# Side-chain replacements in a nanobody against a DUF2653 protein

The target is a DUF2653 domain-containing protein from Paenibacillus.

Target sequence: MKIIFNEQDLIDSTCVFGASTYNEVIEDIQVELHHEEGKGITATLHATKSQKSYQLSEQDIIDAAAIYLETYHHFDPNQLVIQLYYEEETGFSAEIENH

Starting nanobody, numbered sequentially along the chain: QLQLVETGGGLVKPGGSLRLSCVVSGFTFSIPFLAWVRQAPGKELEWVSSISGFSGNTYYEDSVKGRFTISTDNAKNTLYLQMSSLKPEDTAVYYCARRNLGGNPLDADHWGQGTQVTVSS

Backbone model:
Amino acid sequence: MKIIFNEQDLIDSTCVFGASTYNEVIEDIQVELHHEEGKGITATLHATKSQKSYQLSEQDIIDAAAIYLETYHHFDPNQLVIQLYYEEETGFSAEIENH
Amino acid sequence: QLQLVETGGGLVKPGGSLRLSCVVSGFTFSIPFLAWVRQAPGKELEWVSSISGFSGNTYYEDSVKGRFTISTDNAKNTLYLQMSSLKPEDTAVYYCARRNLGGNPLDADHWGQGTQVTVSS
């Protein structure tokens, strides 16, 4: 089975991940996704109340998506294969295969 | 900085029980996805069990279901593997690991040094 995360799905899952990971209030979090040549897809998480920024790697974004699916949609993380994509015209997305 | 240290291995007779511990220190994240992985003599690494620090859900390889129990004690930053009904084929070095998700179950960014479990008459 294949699942598609659009850009907002990636932002939402990263937001939830960051709130738990950094002990930040989820309503204060803003996520920026980046595509950088040579670095792949990364994110910056801004916590406005605490005035802190956190840098997230491509693996962090993948982990966030997998954890989101596991926690809220009851997927087994051992069965998920996740690939991130960036397209100039359509933005960021993920393809998730559930085996 | 991030360290995983296993203890609790040893020699045990078939049918016996043993509890492994993994103390987690230096973690920068509050909710990791942790696993136990083992390697029997002359064999490849085999994923054994995982626990999600986010959901609390537990996952087991088929051959250990009903015999092994993974758990955490967050107050002690410790991961456990309670092993019961041990068999000679459970003989291995057991590692705790912090998993990378979305791919191979053996993909991890931090590993402990391992602890030896020997099941023998």

Every structure and outcome here is a computer prediction, and none has been measured.

## 1. R99->K

With R99->K, predicted affinity is essentially unchanged. R99, in the nanobody's CDR3, hydrogen-bonds to target N78, whereas lysine only grazes it, and binder L101 gains a contact with target P77. The bond may be worth little, or the new contact may offset its loss. The starting design remains the template, the sequence on which the next candidate is built.

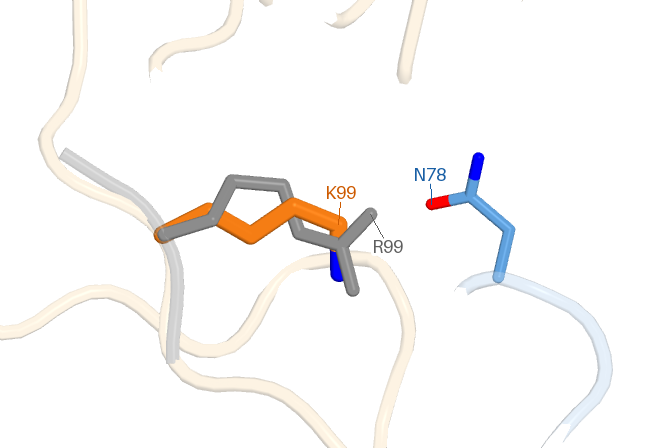
R99->K beside target N78, with the old side chain gray, the new one orange and the target's residues blue. In every panel, a dashed line is a polar contact in that particular model; the text follows the consensus of the predictions, so the two can differ.

## 2. G53->L + N104->R

The candidate carrying G53->L + N104->R underperforms in silico. Neither G53 in CDR2 nor N104 in CDR3 holds a steady target contact, yet the altered nanobody cannot be placed reliably. The contacts do not explain this loss.

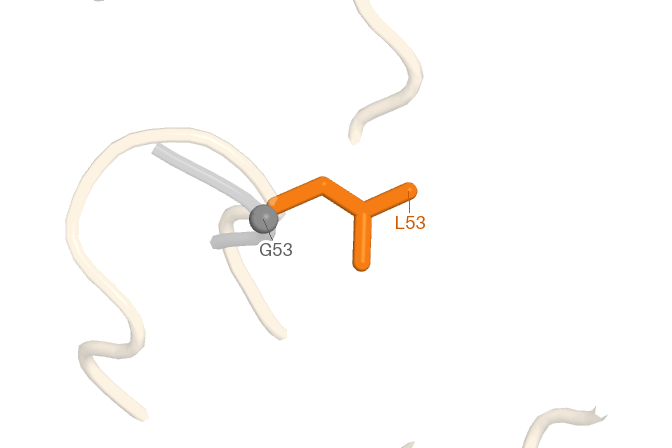
G53->L, with no target residue near enough to draw.

## 3. T28->V + S52->P

Predicted affinity falls sharply with T28->V + S52->P. In the template, T28 in CDR1 merely brushes target T21, while S52 in CDR2 hydrogen-bonds to target E70. Proline removes that hydroxyl and restricts the backbone, so it is the likelier cause, though the new pose is uncertain and neither replacement is tested alone.

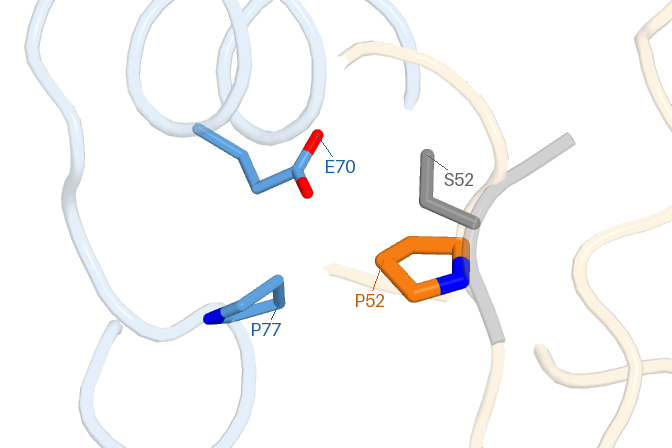
S52->P laid onto the template's pose, near target E70 and P77.

## 4. N57->R + N104->R

N57->R + N104->R is strongly disfavored by the calculation. N57 is another CDR2 hydrogen-bond partner of target E70. Arginine complements a glutamate in charge, but may be too long for this spot. With no dependable pose, and with N104->R also present, that remains a guess.

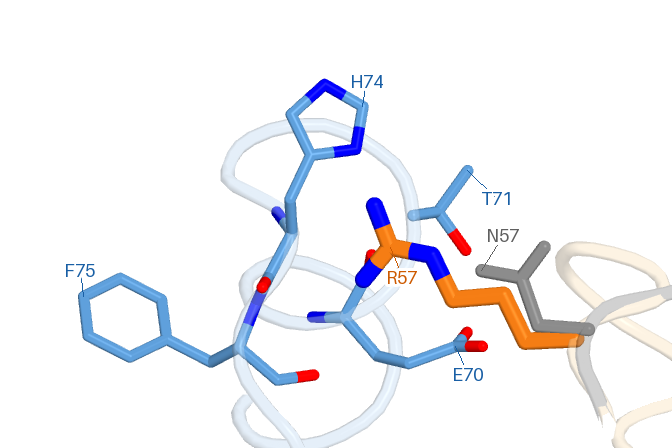
N57->R laid onto the template's pose, near target E70, T71, H74 and F75.

## 5. Y59->L + R99->S

Y59->L + R99->S makes the nanobody much less likely to bind, by the model. Y59 in CDR2 hydrogen-bonds to target E70 and lies against D76 and P77, while binder R99 bonds to target N78. The candidate finds no convincing placement. Leucine lacks both hydroxyl and ring, which could account for the drop, but the short serine may contribute.

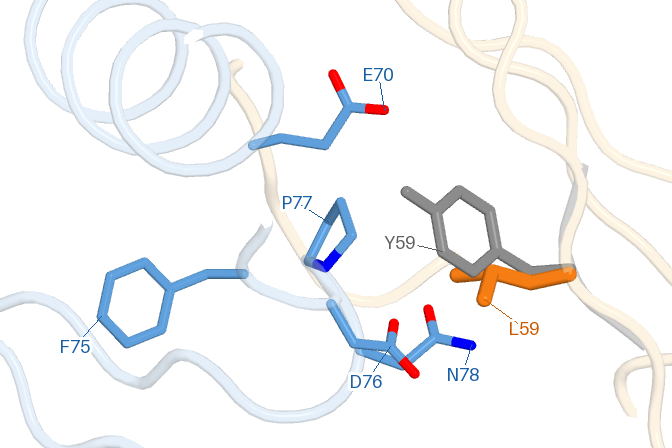
Y59->L laid onto the template's pose, beside target E70, D76 and P77.

## 6. F29->Y + F54->L

Predicted affinity rises with F29->Y + F54->L, and this candidate becomes the template. In CDR1, F29 rests against target Y22; tyrosine keeps that contact and also reaches T21. In CDR2, F54 meets target F17, S20 and I67, whereas the smaller leucine meets I67 and T71. Binder P32 also picks up target F17, and binder S55 picks up T71. The gain may come from this redistributed packing, but cannot be assigned to either replacement.

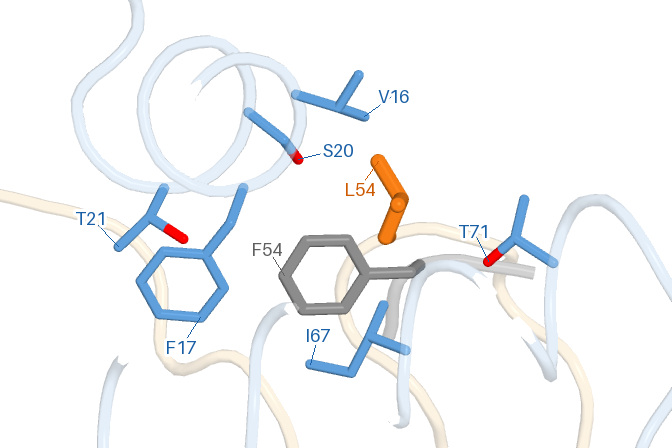
F54->L among target F17, S20, I67 and T71.

## 7. L101->F

L101->F lowers predicted affinity steeply. L101 in CDR3 hydrogen-bonds through its backbone to target Q59 and D63, and nestles against D63, A66 and I67 on the same helix. Phenylalanine is hydrophobic too, yet the model no longer settles on a pose. The rigid ring probably does not fit the space that leucine fills.

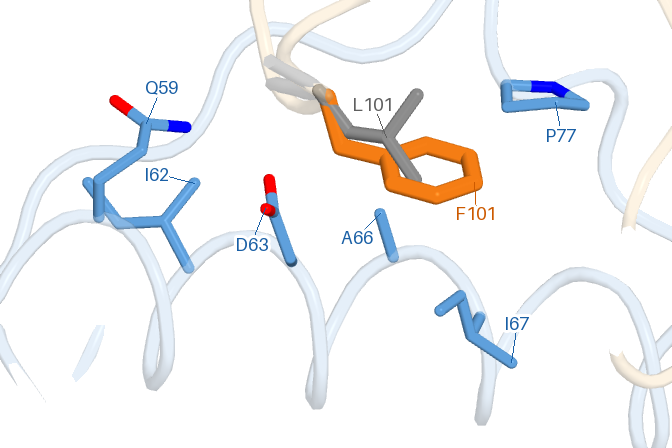
L101->F facing target Q59, D63, A66 and I67.

## 8. L54->F + Q99 in place of R99

L54->F + R99->Q outperforms the template in silico and takes its place. The restored F54 contacts target S20 and I67, giving up T71. Q99 keeps the hydrogen bond to target N78, so that bond needs no positive charge. Binder L101 gains target P77, while binder S52 loses its bond to E70. The shares of the two replacements are unknown, but leucine at 54 is evidently not needed to improve on the start.

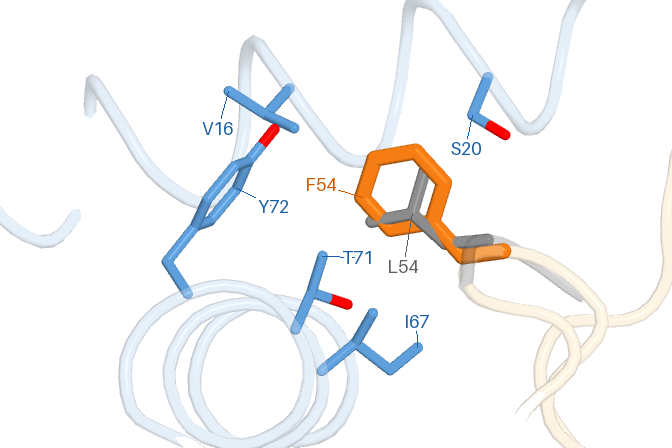
L54->F near target S20, I67 and T71.

## 9. S30->G + L101->T

The calculation heavily disfavors S30->G + L101->T. S30 in CDR1 sits against target T21 and shares a backbone hydrogen bond with it; glycine keeps only a glancing contact. T101 retains the backbone bonds to target Q59 and D63 and adds a side-chain bond to D63, but loses leucine's packing against D63, A66, I67 and P77. Binder S52 regains target E70 as N57 lets go of it, and binder P105 leaves target N78. The added polar bond seems a poor exchange for nonpolar packing, although the CDR1 loss may also matter.

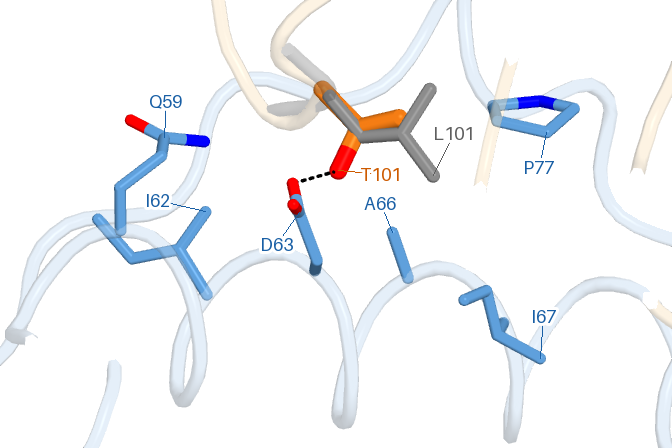
L101->T facing target Q59, D63, A66, I67 and P77.

## 10. F54->K + Q99->T

With F54->K + Q99->T, predicted affinity decreases. Lysine lies along target I67 and T71, losing S20 and bringing a charge to a largely nonpolar patch. Threonine, shorter than glutamine, no longer holds target N78. The backbone bond between binder S30 and target T21 also goes, though S52 recovers its bond to target E70. Either replacement could be responsible.

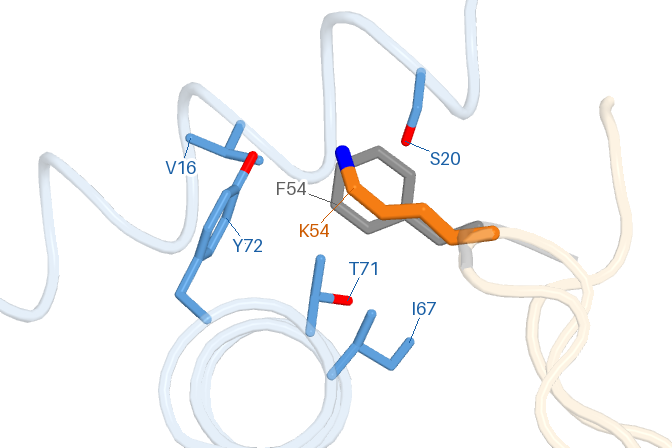
F54->K near target S20, I67 and T71.

## 11. G102->D

By the model, the G102->D candidate is far less likely to bind. G102 in CDR3 makes a main-chain hydrogen bond with the backbone of I82, on a target strand. No reliable complex emerges with aspartate. So close an approach probably leaves little room for a side chain, particularly a charged one among hydrophobic neighbors.

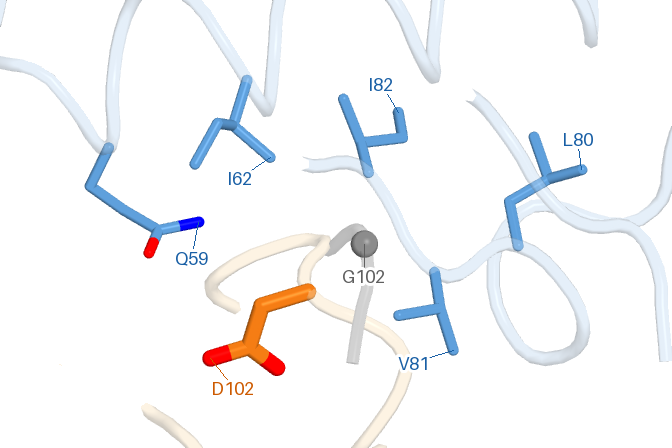
G102->D beside target I62, L80, V81 and I82.

## 12. Y29->F + L101->I

Y29->F + L101->I underperforms by a wide margin in silico. In the template, Y29 touches target T21, Y22 and Y54, and L101 is seated between the target helix and P77. The candidate's own pose is unresolved. Isoleucine branches closer to the backbone than leucine, and a shape mismatch would agree with the phenylalanine and threonine results, but the lost hydroxyl at 29 cannot be excluded.

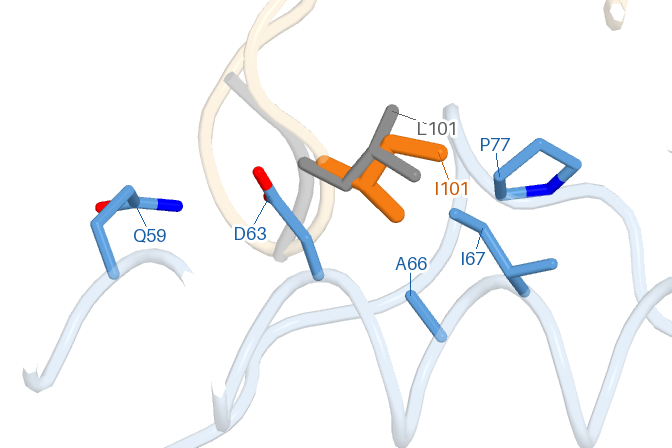
L101->I facing target D63, A66, I67 and P77.

## 13. G103->Y

G103->Y is favored by the calculation and joins the template. G103 in CDR3 forms a backbone hydrogen bond with target L80; tyrosine gives this up and only skims L80 and V81. The gain belongs to this replacement alone, yet the contacts do not explain it. One possibility is that losing a glycine stiffens the loop.

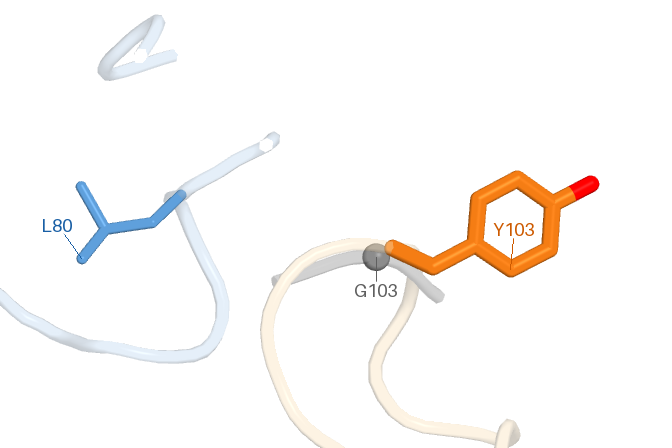
G103->Y beside target L80.

## 14. R98->E + G102->V

Predicted affinity falls a long way with R98->E + G102->V. R98 in CDR3 forms a salt bridge with target D63, which glutamate would be expected to repel. Valine adds bulk where G102 meets the backbone of target I82. Both are plausible causes, and the model offers no trustworthy pose.

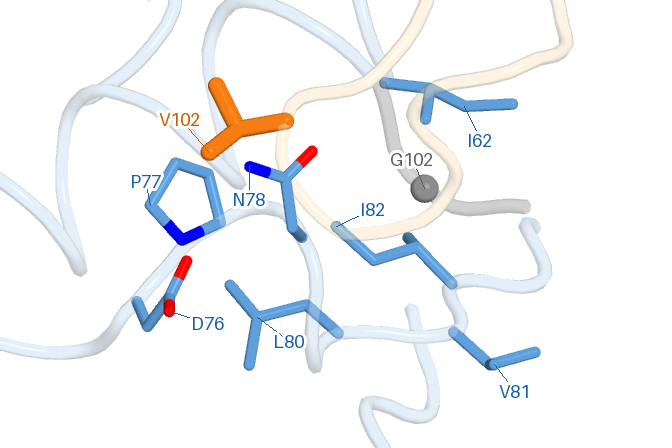
G102->V laid onto the template's pose, near target I62, L80, V81 and I82.

## 15. Y59->Q

Y59->Q brings a large decrease in predicted affinity. The tyrosine hydrogen-bonds to target E70 and leans on E70, D76 and P77; with glutamine, the placement becomes uncertain. An amide can still donate a hydrogen bond, so the ring's reach and flat surface probably matter, consistent with the earlier candidate carrying leucine here.

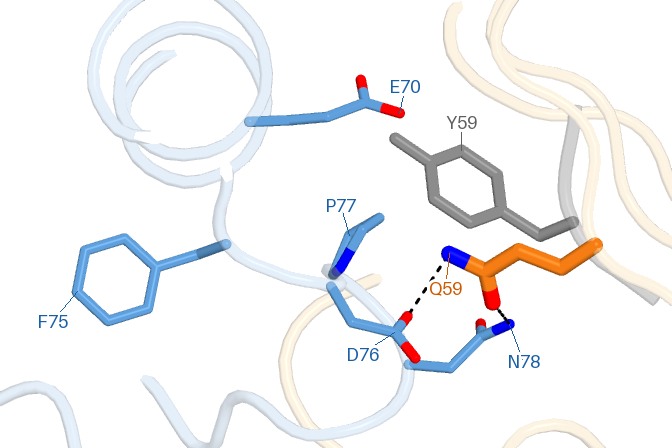
Y59->Q beside target E70, D76 and P77.

## 16. S52->H + G102->N

S52->H + G102->N leaves the nanobody much less likely to bind, according to the model. S52 makes only slight contact with target E70 in this template, while G102 still bonds to target I82. The candidate has no well-defined pose. Crowding at 102 would fit the aspartate and valine results, though histidine could also disturb CDR2.

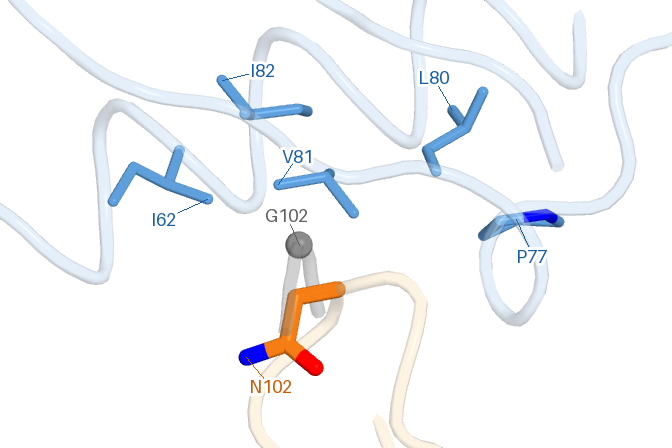
G102->N near target I62, L80, V81 and I82.

## 17. Y29->F + S50->P

Y29->F + S50->P greatly underperforms in silico. Y29 rests against target T21, Y22 and Y54, whereas S50 in CDR2 scarcely reaches target N78. The model cannot position this candidate with confidence. Proline may distort the strand leading into CDR2, but Y29->F has now appeared in two large losses without being tested alone.

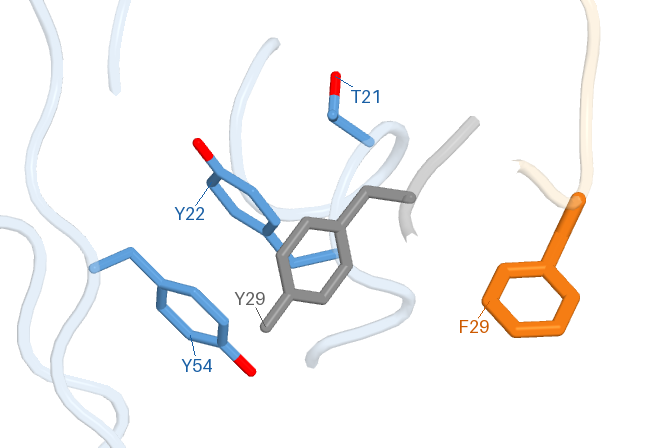
Y29->F laid onto the template's pose, beside target T21, Y22 and Y54.

## The final design and what the target wants

The best design is candidate 13, carrying F29->Y + R99->Q + G103->Y. Its predicted affinity is far above that of the start, and its interface is modelled with moderate confidence.

Final sequence: QLQLVETGGGLVKPGGSLRLSCVVSGFTYSIPFLAWVRQAPGKELEWVSSISGFSGNTYYEDSVKGRFTISTDNAKNTLYLQMSSLKPEDTAVYYCARQNLGYNPLDADHWGQGTQVTVSS

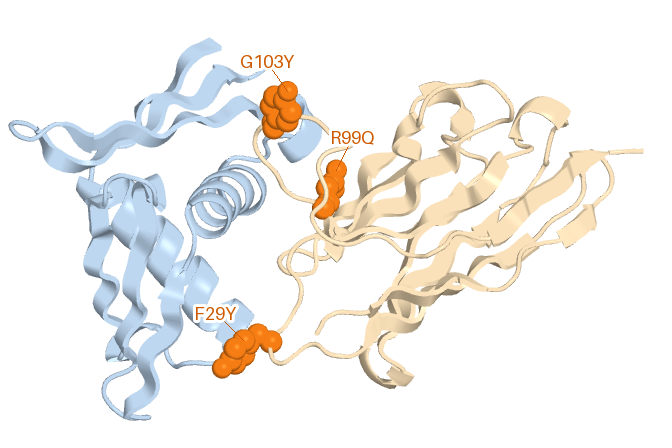
The final complex, with the target pale blue, the nanobody pale orange and the side chains that differ from the start as orange spheres.

The predictions favor a close-fitting CDR3: leucine at 101 against target D63, A66, I67 and P77, and glycine at 102 against the backbone of I82. In CDR2 they favor tyrosine at 59, spanning target E70, D76 and P77. A single replacement at any of these positions is enough for a large predicted loss. Tyrosine at 103 is the only isolated gain, for unclear reasons.

The other preferences rest on contacts and paired replacements. Binder S55 and N57 supply short hydrogen-bond donors to target E70, R98 a positive charge to D63, and Q99 a neutral amide to N78. Aromatic Y29 covers target T21, Y22 and Y54, while binder F54 covers F17, S20 and I67.

The calculations argue against reshaping L101, adding a side chain at 102 or removing the ring at 59. More tentatively, they discourage proline at 50 or 52, arginine at 57 or 104, lysine at 54 and a reversed charge at 98.